A helical minibinder against a Pseudomonas AraC/XylS-type domain

A leucine on one of the target's helices sits at the heart of this site, a hydrophobic side chain in largely polar and charged surroundings. The target is an HTH araC/xylS-type domain-containing protein from Pseudomonas syringae group genomosp. 3, and the binder has 65 residues. Every structure here is computed, and the effect of each change is inferred from the predicted interface, with nothing measured.

Target sequence: MTRDGYRDKGIVRAIEWLKLHYDEPLHVAQLAQLSGMASSTLHHNFRKLTGTSPVQYQKSLRLQAARSLMLTERVDVNTAALRVGYESVAQFGREYARRFGAPPSRDIRYARETGGRRD

Starting binder sequence: MRREAFEELKRRYAESGGDSEARVTALRDAYRMRRAVKQAADGQSPEARRLKAELREFISSLERQ

The predicted pose of the binder on its target:
């Protein structure tokens, strides 16, 4: 296995771990160990493969999961934010709006009217 | 230690009268505690599994309010 192929497999393991554990605090050293590389190397290779940082990747997973919870399980905004790992509901709302273009309540109403499509 | 923290969380919530702000605080603390148990070295032990189940039930009760 080439060194690049070895590192790609390490980043895939990191992504898989994040998809299962996005609601937990992110410990970059533990993620690096799982990937078989040092923390600085993890950050470089993660961005090279995914276009973003592990922290930003986790935020995207959390926001998408919260949106799904509100749409499918009809949980309120506070519950969705806390369940996916935010400790500040206010911060969740700001980051949600930045990601989806509207505050959570408005986005969910719009999504139900358009079947989840965003143009 | 973790058991004691969970019992104190439940006691504090019960004493608060359960208003909206107390509910949000209790949910935040309960989720944080459940994650800590999941990440612990003994997170698969019978004791940890029982605590996680109790936390899930407590969280569900708060979510229904």
């Amino acid at each position: 296995m080439t060194r690049d192929g070895y590192r790609d497999k390490g980043i895939v393991r990191a992504i898989e771990w994040l998809k299962l554990h996005y609601d937990e605090p992110l410990h970059v050293a533990q993620l690096a160990q799982l990937s078989g590389m040092a923390s600085s190397t993890l950050h470089h290779n993660f961005r090279k493969l995914t276009g973003t940082s592990p922290v930003q990747y986790q935020k995207s997973l959390r926001l998408q999961a919260a949106r799904s919870l509100m749409l499918t399980e009809r949980v309120d905004v506070n519950t969705a934010a806390l369940r996916v790992g935010y400790e500040s509901v206010a911060q969740f709302g700001r980051e949600y709006a930045r990601r989806f273009g509207a505050p959570p309540s408005r986005d969910i109403r719009y999504a139900r009217e358009t079947g989840g499509r965003r143009d | 230690m973790r058991r004691e923290a969970f019992e104190e969380l439940k006691r504090r919530y019960a004493e608060s009268g359960g208003d909206s702000e107390a509910r949000v605080t209790a949910l935040r603390d309960a989720y944080r505690m459940r994650r800590a148990v999941k990440q612990a070295a003994d997170g698969q032990s019978p004791e940890a599994r029982r605590l996680k189940a109790e936390l899930r039930e407590f969280i569900s009760s708060l979510e229904r309010q």

The leucine is target Leu82, and the binder's second helix lays Leu27, Arg28 and Tyr31 against it. Toward one end of that helix, Arg23 and Val24 meet target Asp76, Asn78 and Thr79. Farther along, Arg32 pairs with target Glu87, while Arg35, Lys38 and Gln39 engage the target loop carrying Asp23 and Glu24. Glu63 reaches in from the third helix to target Arg83. Each mutant is made from the current lead and compared with it, beginning with this starting design.

The sequence containing R28F and R32E is predicted to bind more loosely, and has no reliable pose. Binder Arg28 packed against target Leu82 and Glu87 and hydrogen-bonded to the Glu87 backbone, while Arg32 formed a salt bridge with Glu87. Phenylalanine cannot donate that hydrogen bond, and glutamate would face a like charge, so either change could be responsible.

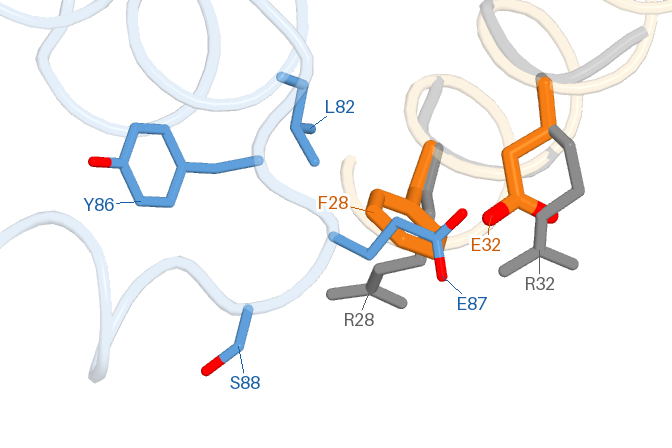
R28F and R32E overlaid on the earlier pose near target Leu82 and Glu87, with old side chains gray, new ones orange and target residues blue. Each close-up shows one of several predicted models, with close polar atoms joined by dashes; only those that persist from model to model count as bonds in the text.

With E63Q, computed affinity seems about the same, and the lead stays. Binder Gln63 still rests against target Thr79 but gives up the salt bridge to Arg83, and binder Arg35 loses its hydrogen bond to the Arg83 backbone. Apparently neither interaction contributes much.

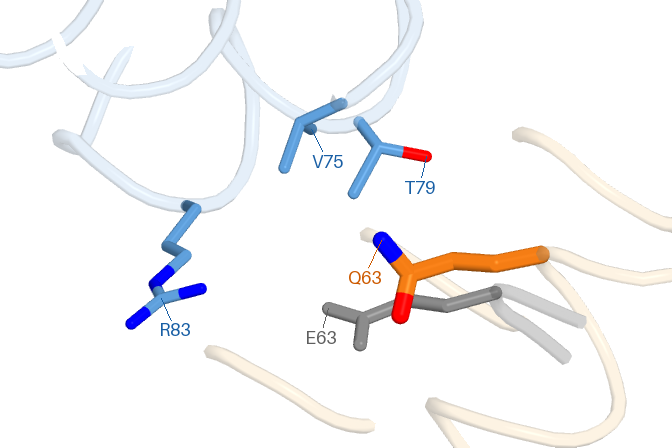
E63Q beside target Val75, Thr79 and Arg83.

In the model, binding after Q39L moves downward. Binder Gln39 both packed against target Glu24 and hydrogen-bonded to it, and the mutant finds no dependable placement. Leucine is similar in size but has no polar tip, which suggests that this acidic loop needs a hydrogen-bonding partner.

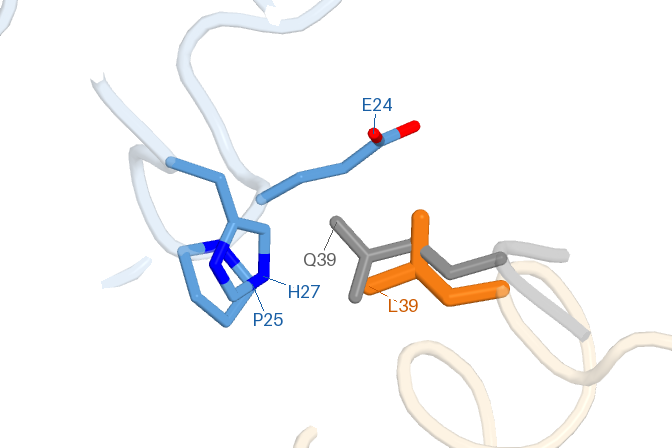
Q39L beside target Glu24, Pro25 and His27.

Predicted affinity following R28L and Y31L turns out lower, again without a trustworthy pose. Leucines might seem natural neighbors for target Leu82, but the original binder residues did more than cover it: Arg28 bonded to the backbone of target Glu87, and Tyr31 packed against and bonded to target Arg83. Leucine can make neither hydrogen bond, though the two losses cannot be separated here.

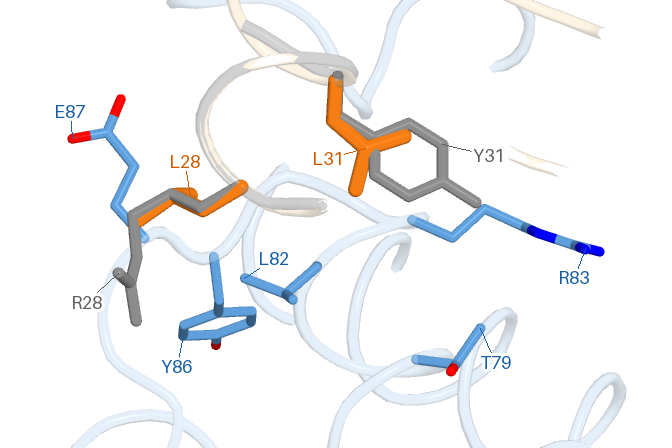
R28L and Y31L overlaid on the earlier pose near target Leu82, Arg83 and Glu87.

The mutant carrying Y31S and R32Y is expected to bind less tightly, and its position on the target is uncertain. Serine removes the binder ring that lay across target Leu82 and Arg83, and tyrosine removes the charge that paired with target Glu87. A ring one position along evidently does not make up for the combined loss.

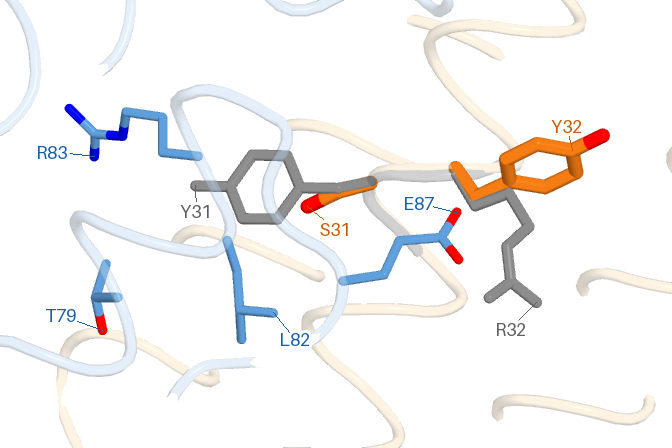
Y31S and R32Y overlaid on the earlier pose near target Leu82, Arg83 and Glu87.

The modelled affinity of the R28Q and Y31F mutant appears lower than the lead's. These are gentler changes, since phenylalanine keeps the ring that covered target Leu82 and Arg83, and glutamine remains polar. Still, the hydroxyl and the positive charge are gone, and no convincing complex emerges to show which matters.

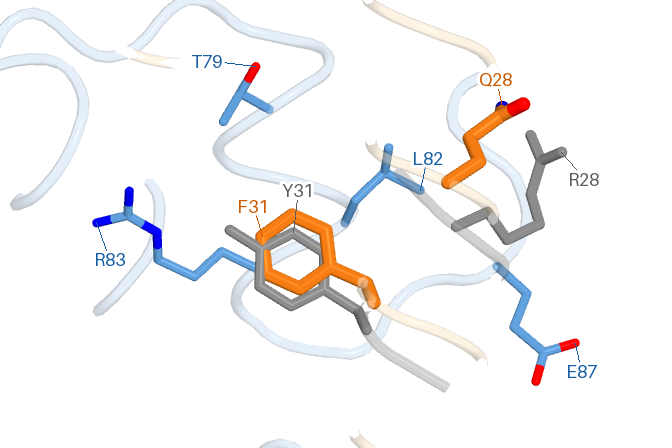
Y31F and R28Q beside target Thr79, Leu82, Arg83 and Glu87.

With R28Q alone, predicted binding also falls and the pose is again unresolved. Replacing binder Arg28 is therefore enough to do harm, and the preceding mutant says little about Phe31. Arginine probably suits this spot because its long stem lies over target Leu82 while its charged tip reaches the Glu87 backbone.

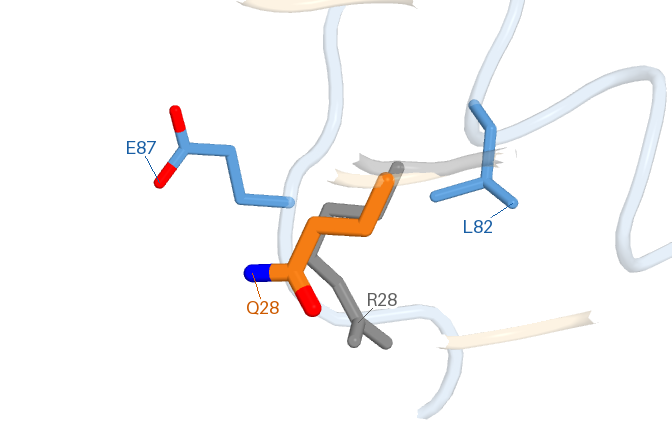
R28Q overlaid on the earlier pose near target Leu82 and Glu87.

Computed affinity following V24I comes out essentially unchanged, so valine is kept. Binder Ile24 packs against target Asn78 just as Val24 did. There seems to be room for the extra carbon, but it finds no new partner.

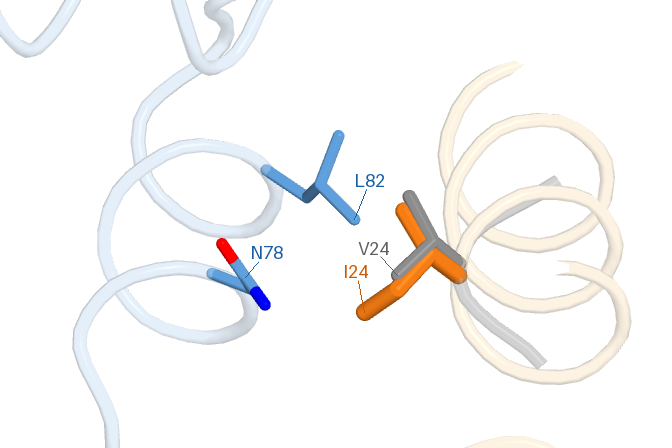
V24I beside target Asn78 and Leu82.

The sequence containing Q39F is predicted to hold the target more loosely, with no well-defined pose. Like leucine, phenylalanine cannot replace the hydrogen bond from binder Gln39 to target Glu24, and a larger nonpolar surface does not appear to compensate.

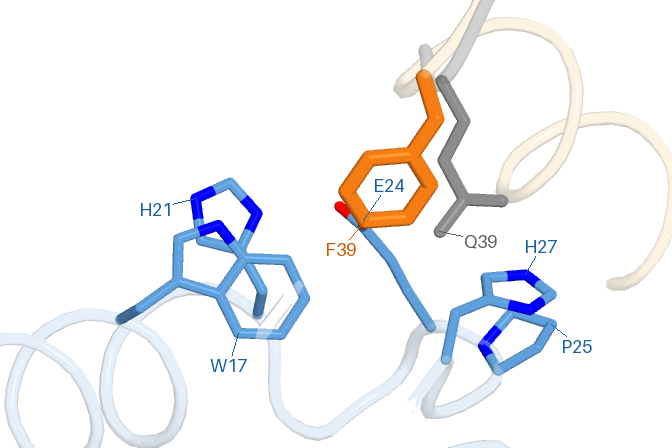
Q39F overlaid on the earlier pose near target His21, Glu24, Pro25 and His27.

For K38L, modelled affinity looks lower, and the binder cannot be placed with confidence. Binder Lys38 formed a salt bridge with target Glu24. Leucine is comfortable in a helix but offers a carboxylate nothing, so the missing charge is the likely cause.

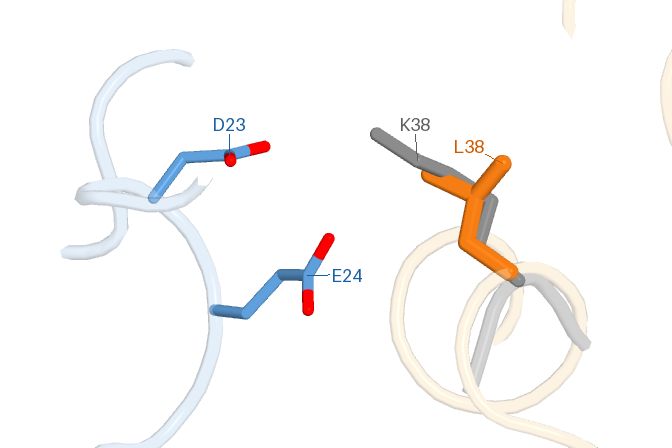
K38L overlaid on the earlier pose near target Asp23 and Glu24.

According to the model, binding after S20E moves sharply upward, and this mutant becomes the current lead. Binder Ser20, early in the second helix, had no persistent contact with the target, whereas the longer Glu20 hydrogen-bonds to target Asn78. It also brings its negative charge close to target Asp76, which would ordinarily be unfavorable. The new bond seems to outweigh that cost, perhaps helped by binder Arg23, which already pairs with Asp76.

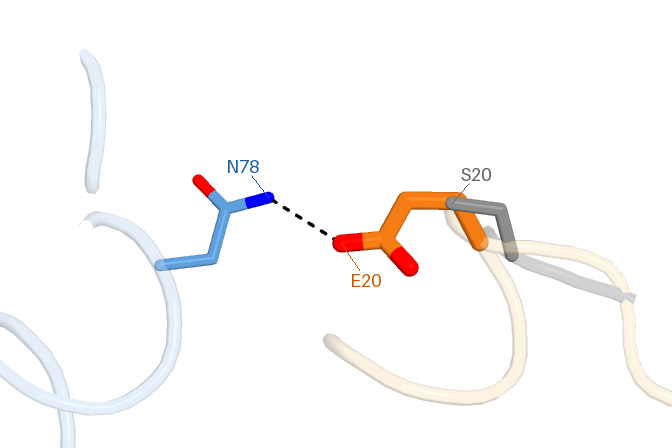
S20E beside target Asn78.

Predicted affinity following Y31E turns out far lower than that of the new lead. Binder Tyr31 lay across target Leu82 and Arg83, and Glu31 only grazes them, forming no salt bridge with the arginine. Binder Arg34 picks up a salt bridge to target Asp23 and Lys38 now packs against Glu24, but these gains do not rescue it. Broad packing seems more valuable here than a complementary charge.

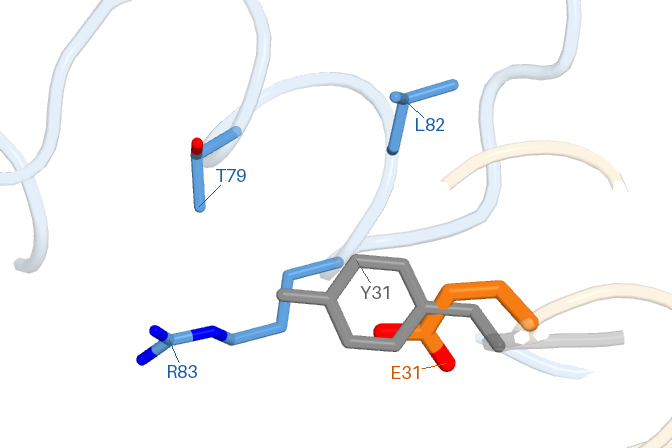
Y31E beside target Thr79, Leu82 and Arg83.

The mutant with R32V and Q39Y is expected to bind much more weakly. Binder Val32 touches target Glu87 but cannot form the salt bridge, and binder Arg28 loses its bond to the Glu87 backbone. Tyr39, meanwhile, preserves the packing and hydrogen bond to target Glu24 and adds a bond to His21. The contacts point to damage around Glu87, although neither change is tested alone.

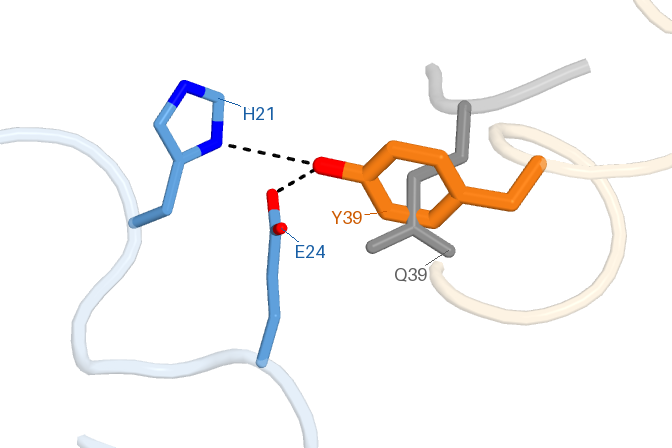
Q39Y beside target His21 and Glu24.

The computed affinity of the T25N and R34L mutant is higher, and both changes join S20E in the current lead. Neither position, both on the binder's second helix, makes a lasting target contact before or after. Elsewhere, binder Arg35 gains packing against target Pro25, and Gln39 gains hydrogen bonds to the Pro25 backbone and to His27. The helix may sit a little differently against this loop, but the contacts do not reveal how, or which change is responsible.

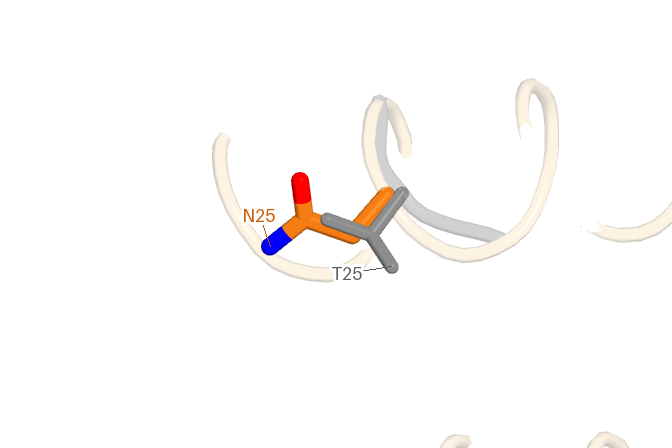
T25N, with no target residue near enough to be drawn.

In the model, binding after V24A drops steeply. Binder Ala24 scarcely reaches target Asn78, against which valine packed, and the neighbors suffer too. Binder Glu20 loses its bond to Asn78, while Arg23 loses its salt bridge to target Asp76 and its hydrogen bond to Thr79. Since isoleucine was tolerated earlier, a branched hydrophobic side chain here probably seats the helix so that these polar contacts can form.

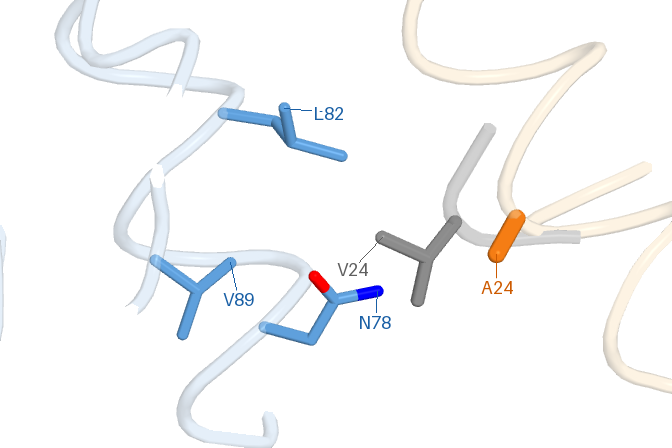
V24A beside target Asn78, Leu82 and Val89.

Predicted affinity following E15A is about unchanged, and the change is not kept. This position lies on the binder's first helix, where neither glutamate nor alanine engages the target, so the indifference is unsurprising.

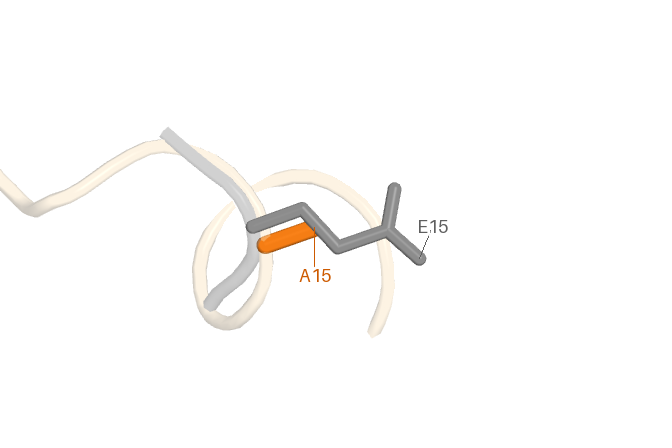
E15A, with no target residue near enough to be drawn.

The sequence containing E20H is predicted to bind more loosely. Binder His20 keeps a hydrogen bond to target Asn78 and removes the like charge near Asp76, which looks attractive on paper. However, binder Arg23 loses its bond to target Thr79. Reaching Asn78 is apparently only part of what glutamate does, and it may also help hold Arg23 in position, one helical turn away.

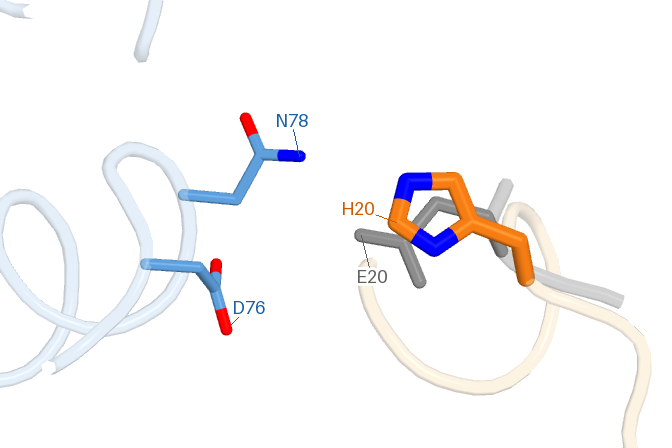
E20H beside target Asp76 and Asn78.

With Y31H and K38P, modelled affinity appears far lower. Binder His31 still packs against target Leu82 and Arg83, but Pro38 leaves target Glu24 without its salt bridge to this position. Binder Arg35 also loses its packing on target Pro25, and Gln39 loses its packing on Glu24 and its bond to the Pro25 backbone. That pattern fits proline distorting the helix, although a contribution from the smaller ring cannot be excluded.

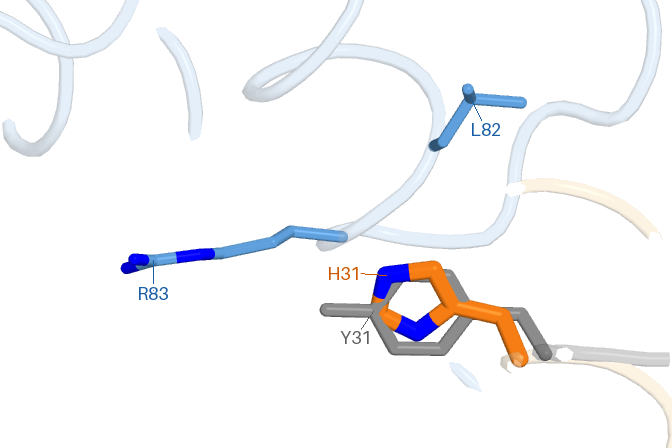
Y31H beside target Leu82 and Arg83.

Computed binding after E20D and K38A moves strongly downward. Binder Asp20 has the charge of glutamate but is one carbon shorter, and it no longer bonds to target Asn78 or holds any other target contact. Ala38 merely brushes target Glu24, where lysine made a salt bridge. Both ends of the helix lose a contact at once, so the cost cannot be divided between them.

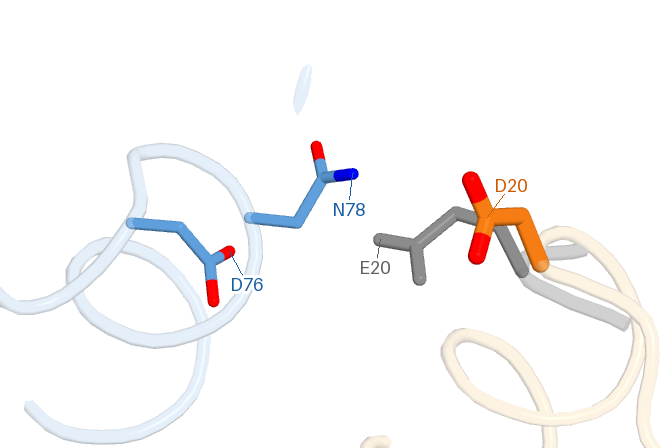
E20D beside target Asp76 and Asn78.

The best design overall carries S20E, T25N and R34L. It is predicted to bind far better than the starting design, and its interface is modelled with confidence.

Final binder sequence: MRREAFEELKRRYAESGGDEEARVNALRDAYRMLRAVKQAADGQSPEARRLKAELREFISSLERQ

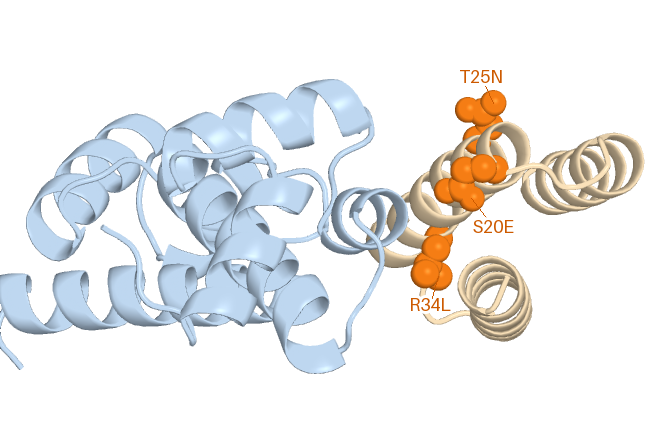
The final complex, with the target pale blue, the binder pale orange and side chains that differ from the start shown as orange spheres.

For this target, the predictions favor a helix that covers Leu82 and makes polar contacts on either side. In the middle, they favor binder Arg28 and a ring at position 31, with tyrosine the best supported. Binder Arg32 supplies a positive partner for target Glu87, though it is only ever changed in combination. Near target Asn78 and Asp76, they favor glutamate at binder position 20 and valine or isoleucine at 24, alongside Arg23. At the target's Asp23 and Glu24 loop, they favor binder Lys38 and a hydrogen-bonding side chain such as glutamine at 39, alongside Arg35. Binder Leu27, Arg23 and Arg35 make interface contacts but are never varied, so their importance is inferred from the structure alone.

Binder positions 15 and 63 appear tolerant, and the Asn25 and Leu34 pair shows that residues without target contacts can still improve predicted binding. The predictions argue against trading the polar side chains at 28, 38 and 39 for hydrophobic ones, shortening those at 20 and 24, putting an acid at 31, or introducing proline into the binding helix.